Substitutions in a minibinder against an HNH endonuclease motif protein

The target is an HNH endonuclease signature motif containing protein from Negativicutes.

Target sequence, possibly a single domain: MLISCPYCGRMHPMGYVCPKKPKHKWYRKERGQNERFRSSAAWQKKRMEILQRDHYLCRICLEDEHRLNNNDLQIHHITPLDRDFSQRLDTNNLISLCSRHHDEAEHGIIPADRLRQLAIVSPRLPDLKEPAKP

Starting minibinder: MSEEEFLEEVKKLIKEPSKERMEKVIKMIEENKISDESKFKSLEMFAEAIGKGNKEAKKIYQIVGNALLKQ

Computed backbone of the complex, before any changes:
């Protein structure tokens, strides 16, 4: 089976080691696996499940910034696929984030522990008895 | 008021927007404690309509959403 290579853009047989791939050996094998997963029906179904759980809102915008943001949502794997593929469909490893917060989560700006706390509970609206706002 | 009544009025507001329907929904929010579950269900209705290209739903979403957050 041939798959698209993210490093060189060419088609390779599954299991082929692209010369442009970083030299960590487990990364090569998991790369093709991740691409097949992201295109799978199982992922598309799970993605919709997580969006519904999160009410089509970015969870960080809602819970930490107290804003309703349903734009540009992506489903983030809190433990990345490359680190532990077995968690790829775990509801508690998945959370809806807008593009900005998804990028921040991938770069470690948003702590993984915070994301896990949010993913294991239903979304909560902020307390609207907040004291004086001008 | 039952929360089913609230969700039905939100559905009507999205389907046939009007000043009267908006005022009714806002009044329901102001006069009743609405559970987080029902608040989220109403926000999902707006998100679905917005995703289908309903530009009026986008405006309504912010108004109703802000009222729900302030409750």
């Amino acid at each position: 089976m041939l798959i698209s290579c993210p490093y060189c853009g060419r088609m390779h047989p599954m299991g082929y080691v692209c010369p442009k791939k970083p030299k960590h050996k487990w990364y090569r094998k998991e790369r093709g696996q991740n691409e097949r997963f992201r295109s799978s029906a199982a992922w598309q179904k799970k993605r919709m499940e997580i969006l519904q759980r999160d009410h089509y809102l970015c969870r960080i915008c809602l819970e930490d910034e107290h804003r309703l943001n349903n734009n540009d949502l992506q489903i983030h794997h809190i433990t990345p696929l490359d680190r532990d593929f077995s968690q790829r469909l775990d509801t508690n490893n998945l959370i809806s984030l807008c593009s900005r917060h998804h990028d921040e989560a991938e770069h470690g700006i948003i702590p993984a522990d915070r994301l896990r706390q949010l993913a294991i509970v239903s979304p909560r609206l902020p307390d609207l008895k907040e004291p004086a706002k001008p | 008021m039952s929360e089913e009544e609230f969700l039905e009025e939100v559905k009507k507001l999205i389907k046939e927007p009007s000043k009267e329907r908006m005022e009714k929904v806002i009044k329901m929010i102001e006069e009743n404690k609405i559970s987080d579950e029902s608040k989220f269900k109403s926000l999902e209705m707006f998100a679905e309509a917005i995703g289908k290209g309903n530009k009026e739903a986008k405006k309504i979403y912010q108004i109703v959403g802000n009222a729900l957050l302030k409750q």

The structures and effects on binding described here are a prediction model's presumably reasonable guesses, and none has been measured.

The first design changes binder leucine 68 to tryptophan, at a helix 4 position with no consistent target contact. The variant's predicted affinity decreases. It cannot be placed reliably on the target, so the contacts offer no explanation, and the starting sequence remains the working design.

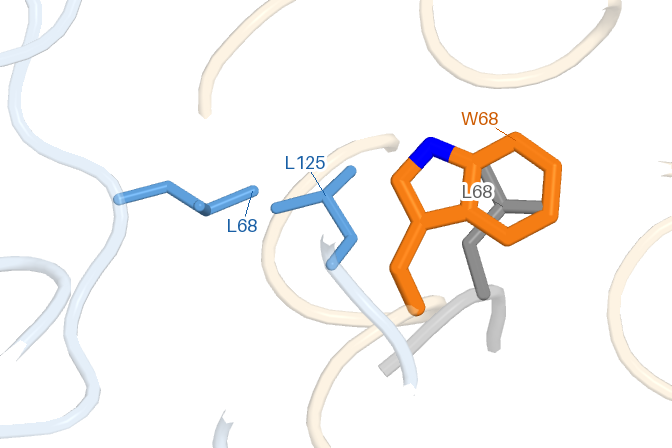
Binder leucine 68 (gray, old) to tryptophan (orange, new), with target Leu68 and Leu125 in blue. Each close-up shows one of several predicted models, with close polar atoms joined by dashes; only those that persist from model to model count as bonds in the text.

The next design changes phenylalanine 40 to methionine, glutamine 62 to glutamate and glutamine 71 to isoleucine. Binder Phe40, in helix 3, lies against target His55, Leu57, Leu62 and Pro123 through Leu125; neither glutamine has a steady partner. With these in place, predicted binding is weaker than for the working design. The pose is uncertain, and no single substitution can be blamed.

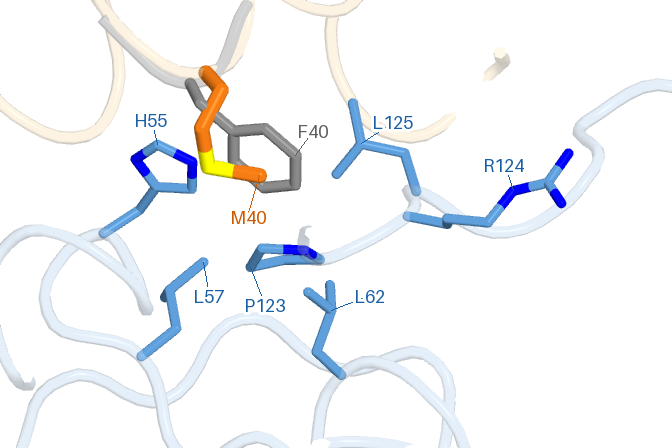
Phenylalanine 40 to methionine, superimposed, with target His55, Leu57, Leu62 and Arg124.

Leucine 43 to lysine, tyrosine 61 to valine and leucine 68 to arginine come together. Binder Leu43 touches target Leu68, and binder Tyr61 meets target Asn70. The set is predicted to be detrimental to binding. No dependable pose emerges; putting a charge against the target's leucine may be part of the cost.

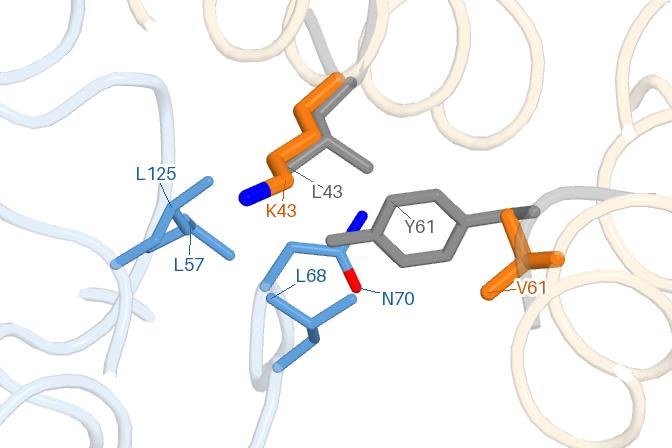
Tyrosine 61 to valine and leucine 43 to lysine, superimposed, with target Leu57, Leu68, Asn70 and Leu125.

Glutamate 44 to asparagine replaces a helix 3 side chain that rests on target His55 and hydrogen bonds to it. Computed affinity falls. The placement is unreliable, though the shorter amide may fail to reach the histidine.

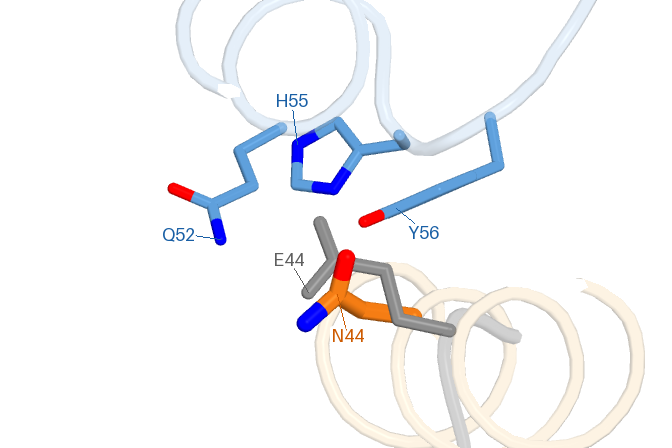
Glutamate 44 to asparagine, with target Gln52, His55 and Tyr56.

Glycine 65 to tryptophan adds a ring where helix 4 just brushes target Leu68. Modelled binding is weaker than for the working design. There is no clear pose, perhaps because the indole needs more room than this spot offers.

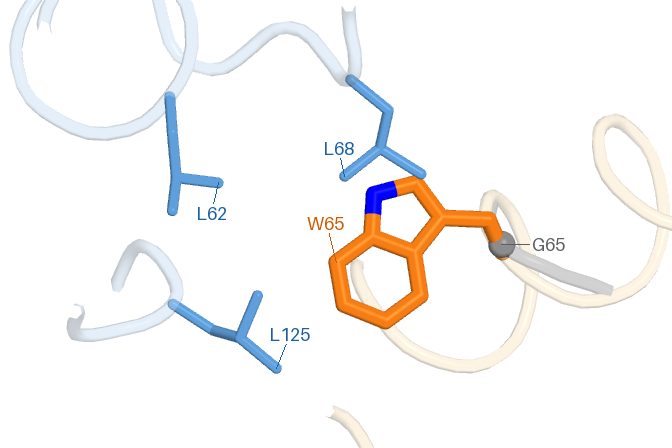
Glycine 65 to tryptophan, superimposed, with target Leu62, Leu68 and Leu125.

Lysine 39 to glutamate reverses the charge of a helix 3 residue lying against target Leu125. This is predicted to harm binding. The geometry is uncertain, but lysine's longer hydrocarbon stretch plausibly suits a leucine neighbor better.

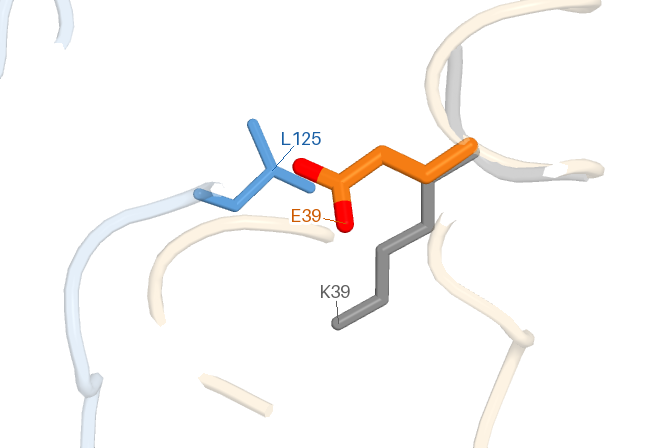
Lysine 39 to glutamate, superimposed, with target Leu125.

Still on the starting sequence, the next design changes phenylalanine 40 to aspartate, glutamate 44 to serine and tyrosine 61 to tryptophan. The old residues supply broad packing around target Leu57, the bond to target His55 and a contact with target Asn70, respectively. Predicted affinity increases greatly, and this becomes the working design.

Binder Asp40 touches only target Arg124, Ser44 grazes target His55, and Trp61 lies against target Leu68 and Leu125. The backbone of binder Ala47 gains a hydrogen bond to target Gln52, while binder Lys58 contacts target Asn70 and bonds to its backbone. An indole covering two leucines is an attractive explanation, but removing the phenyl ring could also let the helices settle differently, and the substitutions cannot be separated.

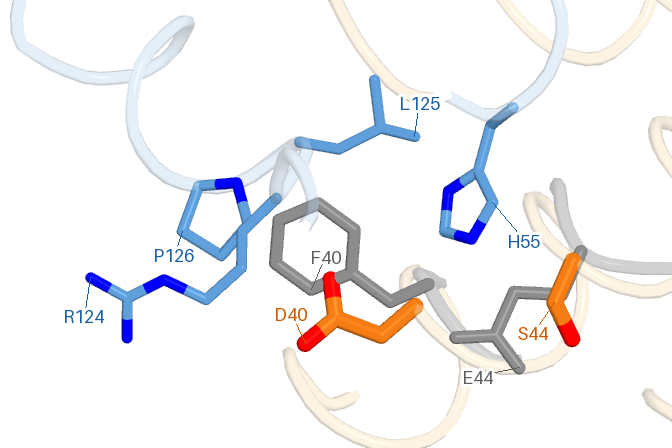
Phenylalanine 40 to aspartate and glutamate 44 to serine, superimposed, with target His55, Arg124, Leu125 and Pro126.

Next come glutamate 48 to arginine, lysine 58 to arginine and leucine 69 to alanine. Binder Glu48 skims target Gln52, Lys58 bonds to target Asn70, and Leu69 contacts target Leu68 and Leu128. With these in place, expected binding is far weaker. The binder has no settled position; loss of the leucine's nonpolar surface is one possible cause.

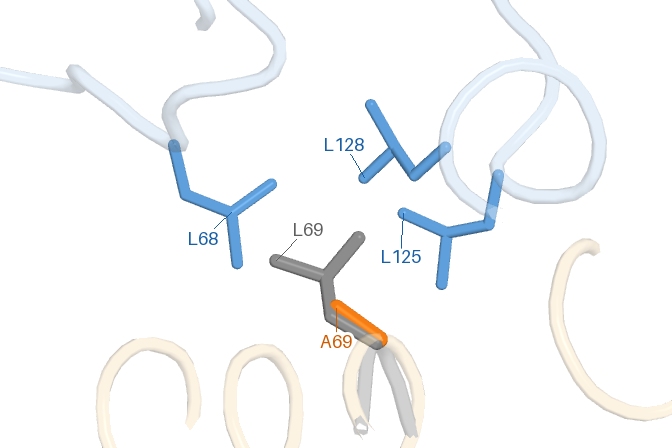
Leucine 69 to alanine, superimposed, with target Leu68, Leu125 and Leu128.

Aspartate 36 to tryptophan alters a helix 3 residue with no regular target partner. It is predicted to be strongly detrimental. The ring reaches target Leu125, Pro126 and Asp127, and binder Gln62 bonds to target Asn70, but binder Asp40 loses target Arg124. The bulk may disturb how helix 3 meets this loop.

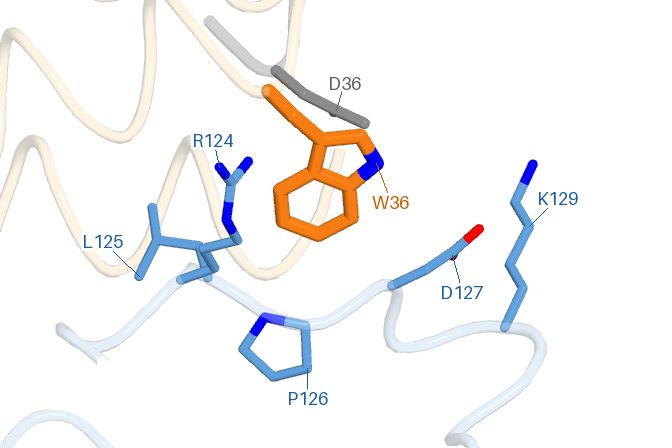
Aspartate 36 to tryptophan, with target Arg124 through Asp127.

Another design changes that same aspartate 36 to arginine. Predicted affinity increases, and the substitution is kept. Binder Arg36 lies along target Arg124 and hydrogen bonds to the backbone of target Leu125, while binder Gln62 picks up target Leu68. Two positive charges now sit close together, so presumably the packing and backbone bond outweigh their repulsion.

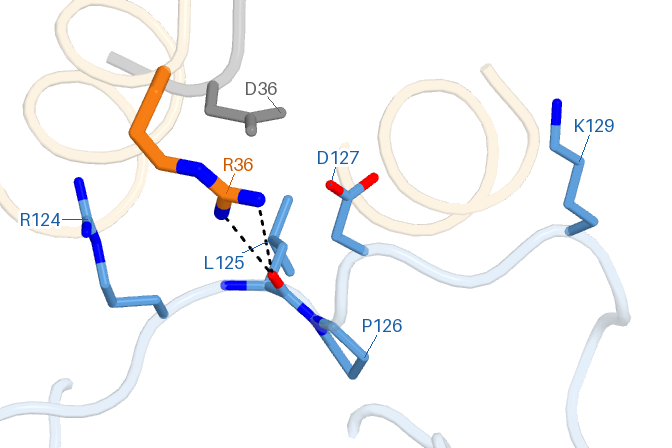
Aspartate 36 to arginine, with target Arg124 through Asp127.

Glycine 51 to lysine adds a side chain where helix 3 lightly touches target Met48, Gln52 and Tyr56. Modelled binding is much weaker than for the working design. The lysine rests against target Gln52 and may hold the helix away from the surface.

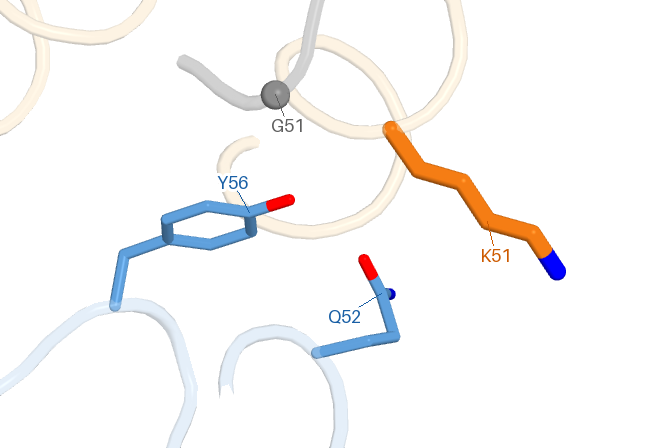
Glycine 51 to lysine, with target Gln52 and Tyr56.

Lysine 39 to glycine, alanine 47 to leucine and lysine 58 to arginine are combined. The old residues contact target Leu125, Gln52 with His55, and Asn70, respectively. The combination is predicted to be very damaging to binding. Without a trustworthy pose the cause stays open, although glycine removes packing and tends to destabilize helices.

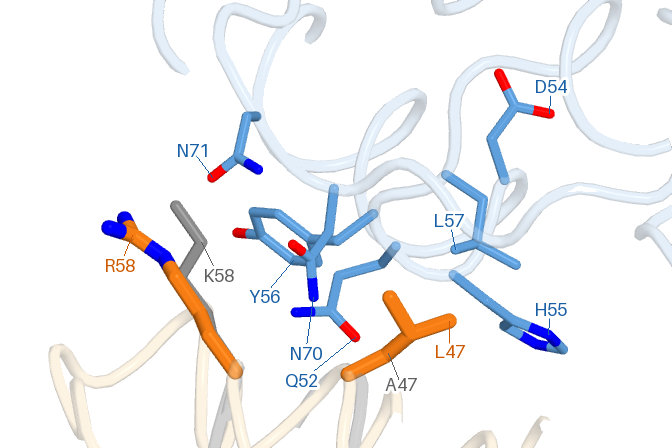
Lysine 58 to arginine and alanine 47 to leucine, superimposed, with target Gln52, His55, Tyr56 and Asn70.

Glycine 51 to phenylalanine revisits the light contact with target Met48, Gln52 and Tyr56. Computed affinity drops sharply, and the placement is doubtful. Since both a charged chain and an aromatic ring fare badly here, space is probably the constraint.

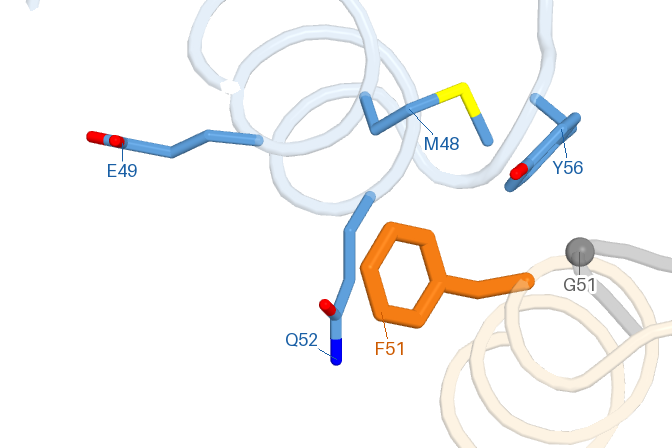
Glycine 51 to phenylalanine, with target Met48, Glu49, Gln52 and Tyr56.

Serine 42 to leucine changes a helix 3 position without steady target contact. With leucine in place, predicted binding is stronger, and it joins the working design. The leucine has no steady target partner either, but binder Gln62 gains contact with target Asn69 and a bond to the backbone of target Asn70. Binder Lys58 now bonds to Asn70 through its own backbone, giving up its earlier bond. Leucine favors helices and may improve the binder's internal packing, an indirect effect.

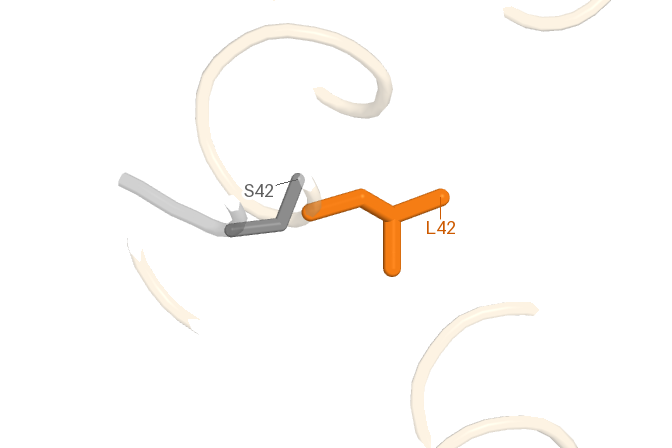
Serine 42 to leucine, with no target residue near enough to draw.

Leucine 69 to arginine replaces a helix 4 residue now nestled among target Arg67, Leu68, Leu125 and Pro126. It is predicted to be highly detrimental. No reliable pose results; a positive charge probably suits neither this largely nonpolar patch nor the neighboring arginine.

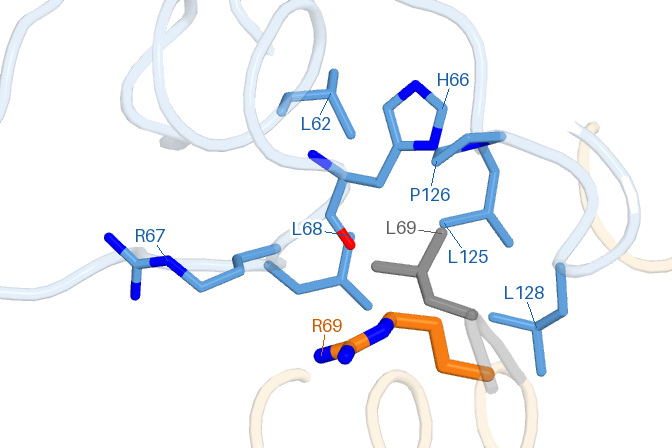
Leucine 69 to arginine, with target Arg67, Leu68, Leu125 and Pro126.

Alanine 47 to valine enlarges a helix 3 side chain resting on target His55. Predicted affinity is maintained, and the working design keeps alanine. Valine also reaches target Tyr56, and binder Lys58 regains its bond to the backbone of target Asn70. There seems to be room for a small branched residue, with little net benefit.

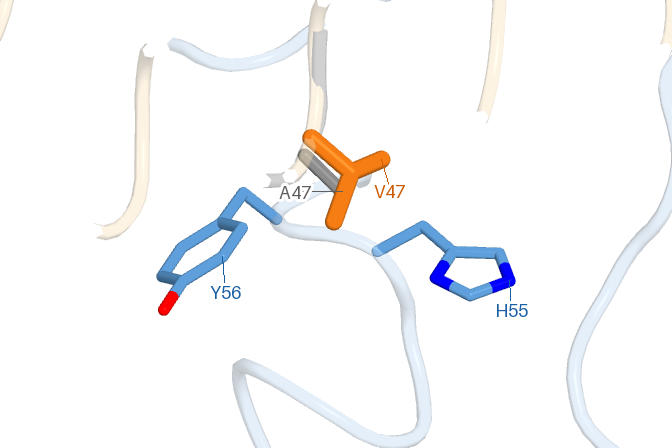
Alanine 47 to valine, with target His55 and Tyr56.

The next design changes aspartate 40 to glutamine, leucine 43 to serine and leucine 69 to tryptophan. By now binder Asp40 forms a salt bridge with target Arg124, Leu43 contacts target His55 and Arg124, and Leu69 occupies its leucine-rich patch. Expected binding is far weaker than for the working design. The pose is unresolved, and lost charge pairing, lost packing or crowding could each contribute.

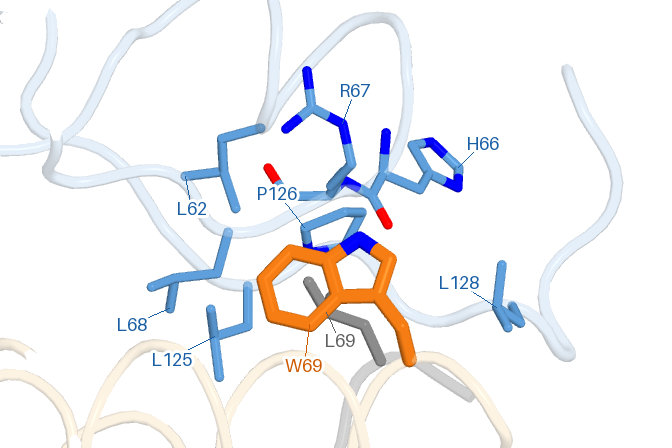
Leucine 69 to tryptophan, superimposed, with target Arg67, Leu68, Leu125 and Pro126.

Glutamine 62 to aspartate alters a helix 4 residue that lies along target Leu68, Asn69 and Asn70, bonding to the Leu68 and Asn70 backbones and the Asn70 side chain. This is predicted to impair binding severely. Aspartate only grazes target Asn70, binder Asn66 loses its packing and hydrogen bond with target Leu68, and binder Lys58 reverts to its earlier bond. Being shorter and lacking an amide donor, aspartate probably cannot sustain the network.

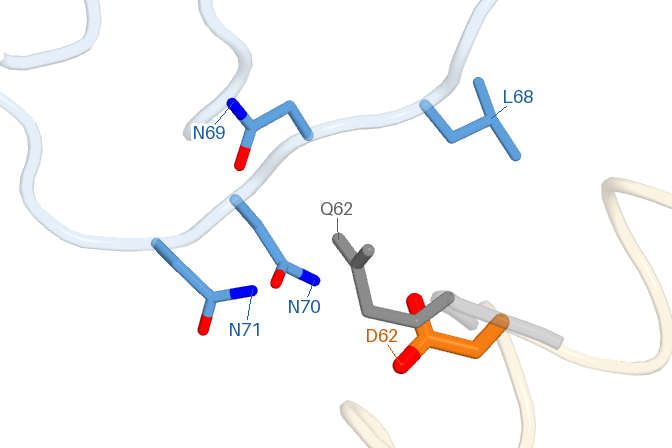
Glutamine 62 to aspartate, with target Leu68 through Asn71.

Lysine 70 to isoleucine changes the end of helix 4, which just reaches target Leu128. Computed affinity is essentially unchanged, and lysine stays. Isoleucine makes the same glancing contact, suggesting that this position is peripheral.

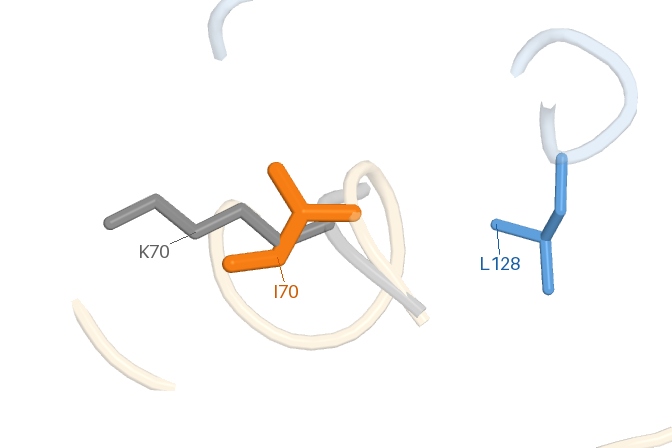
Lysine 70 to isoleucine, with target Leu128.

The best design overall carries Arg36, Asp40, Leu42, Ser44 and Trp61. It is predicted to bind far better than the start, with a confidently modelled interface.

Final sequence: MSEEEFLEEVKKLIKEPSKERMEKVIKMIEENKISRESKDKLLSMFAEAIGKGNKEAKKIWQIVGNALLKQ

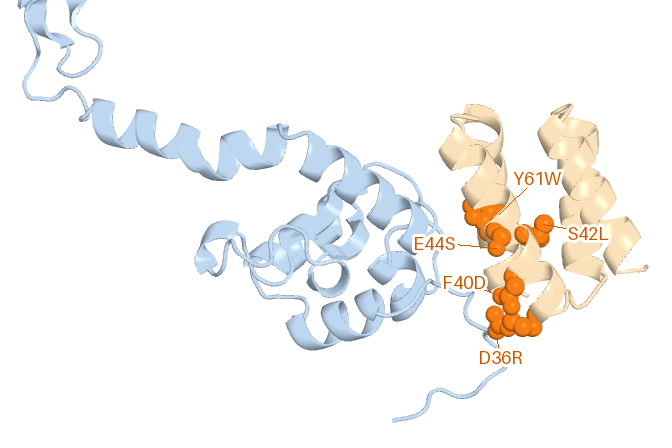
The final complex, with the target pale blue, the binder pale orange and the changed side chains as orange spheres.

The predictions favor a binder whose helix 4 covers target Leu68 and Leu125 with nonpolar side chains, here Trp61, Leu68 and Leu69. The same helix should offer hydrogen bonds to the target's Leu68 to Asn70 loop, through the long neutral amide of binder Gln62, supported by Asn66 and Lys58.

On helix 3, they favor Arg36 reaching the target backbone, Asp40 pairing with target Arg124, and Lys39 lying against target Leu125. Binder Leu43, Ile50 and a small residue at 47 supply nonpolar contact around target His55 and Tyr56, while Leu42 appears to help indirectly.

They argue against large side chains at binder glycines 51 and 65, tryptophan at 36 or 68, glutamate at 39, aspartate at 62 and arginine at 69. Extra contact alone does not ensure better predicted binding: a new side chain appears to help when it leaves both helices well seated.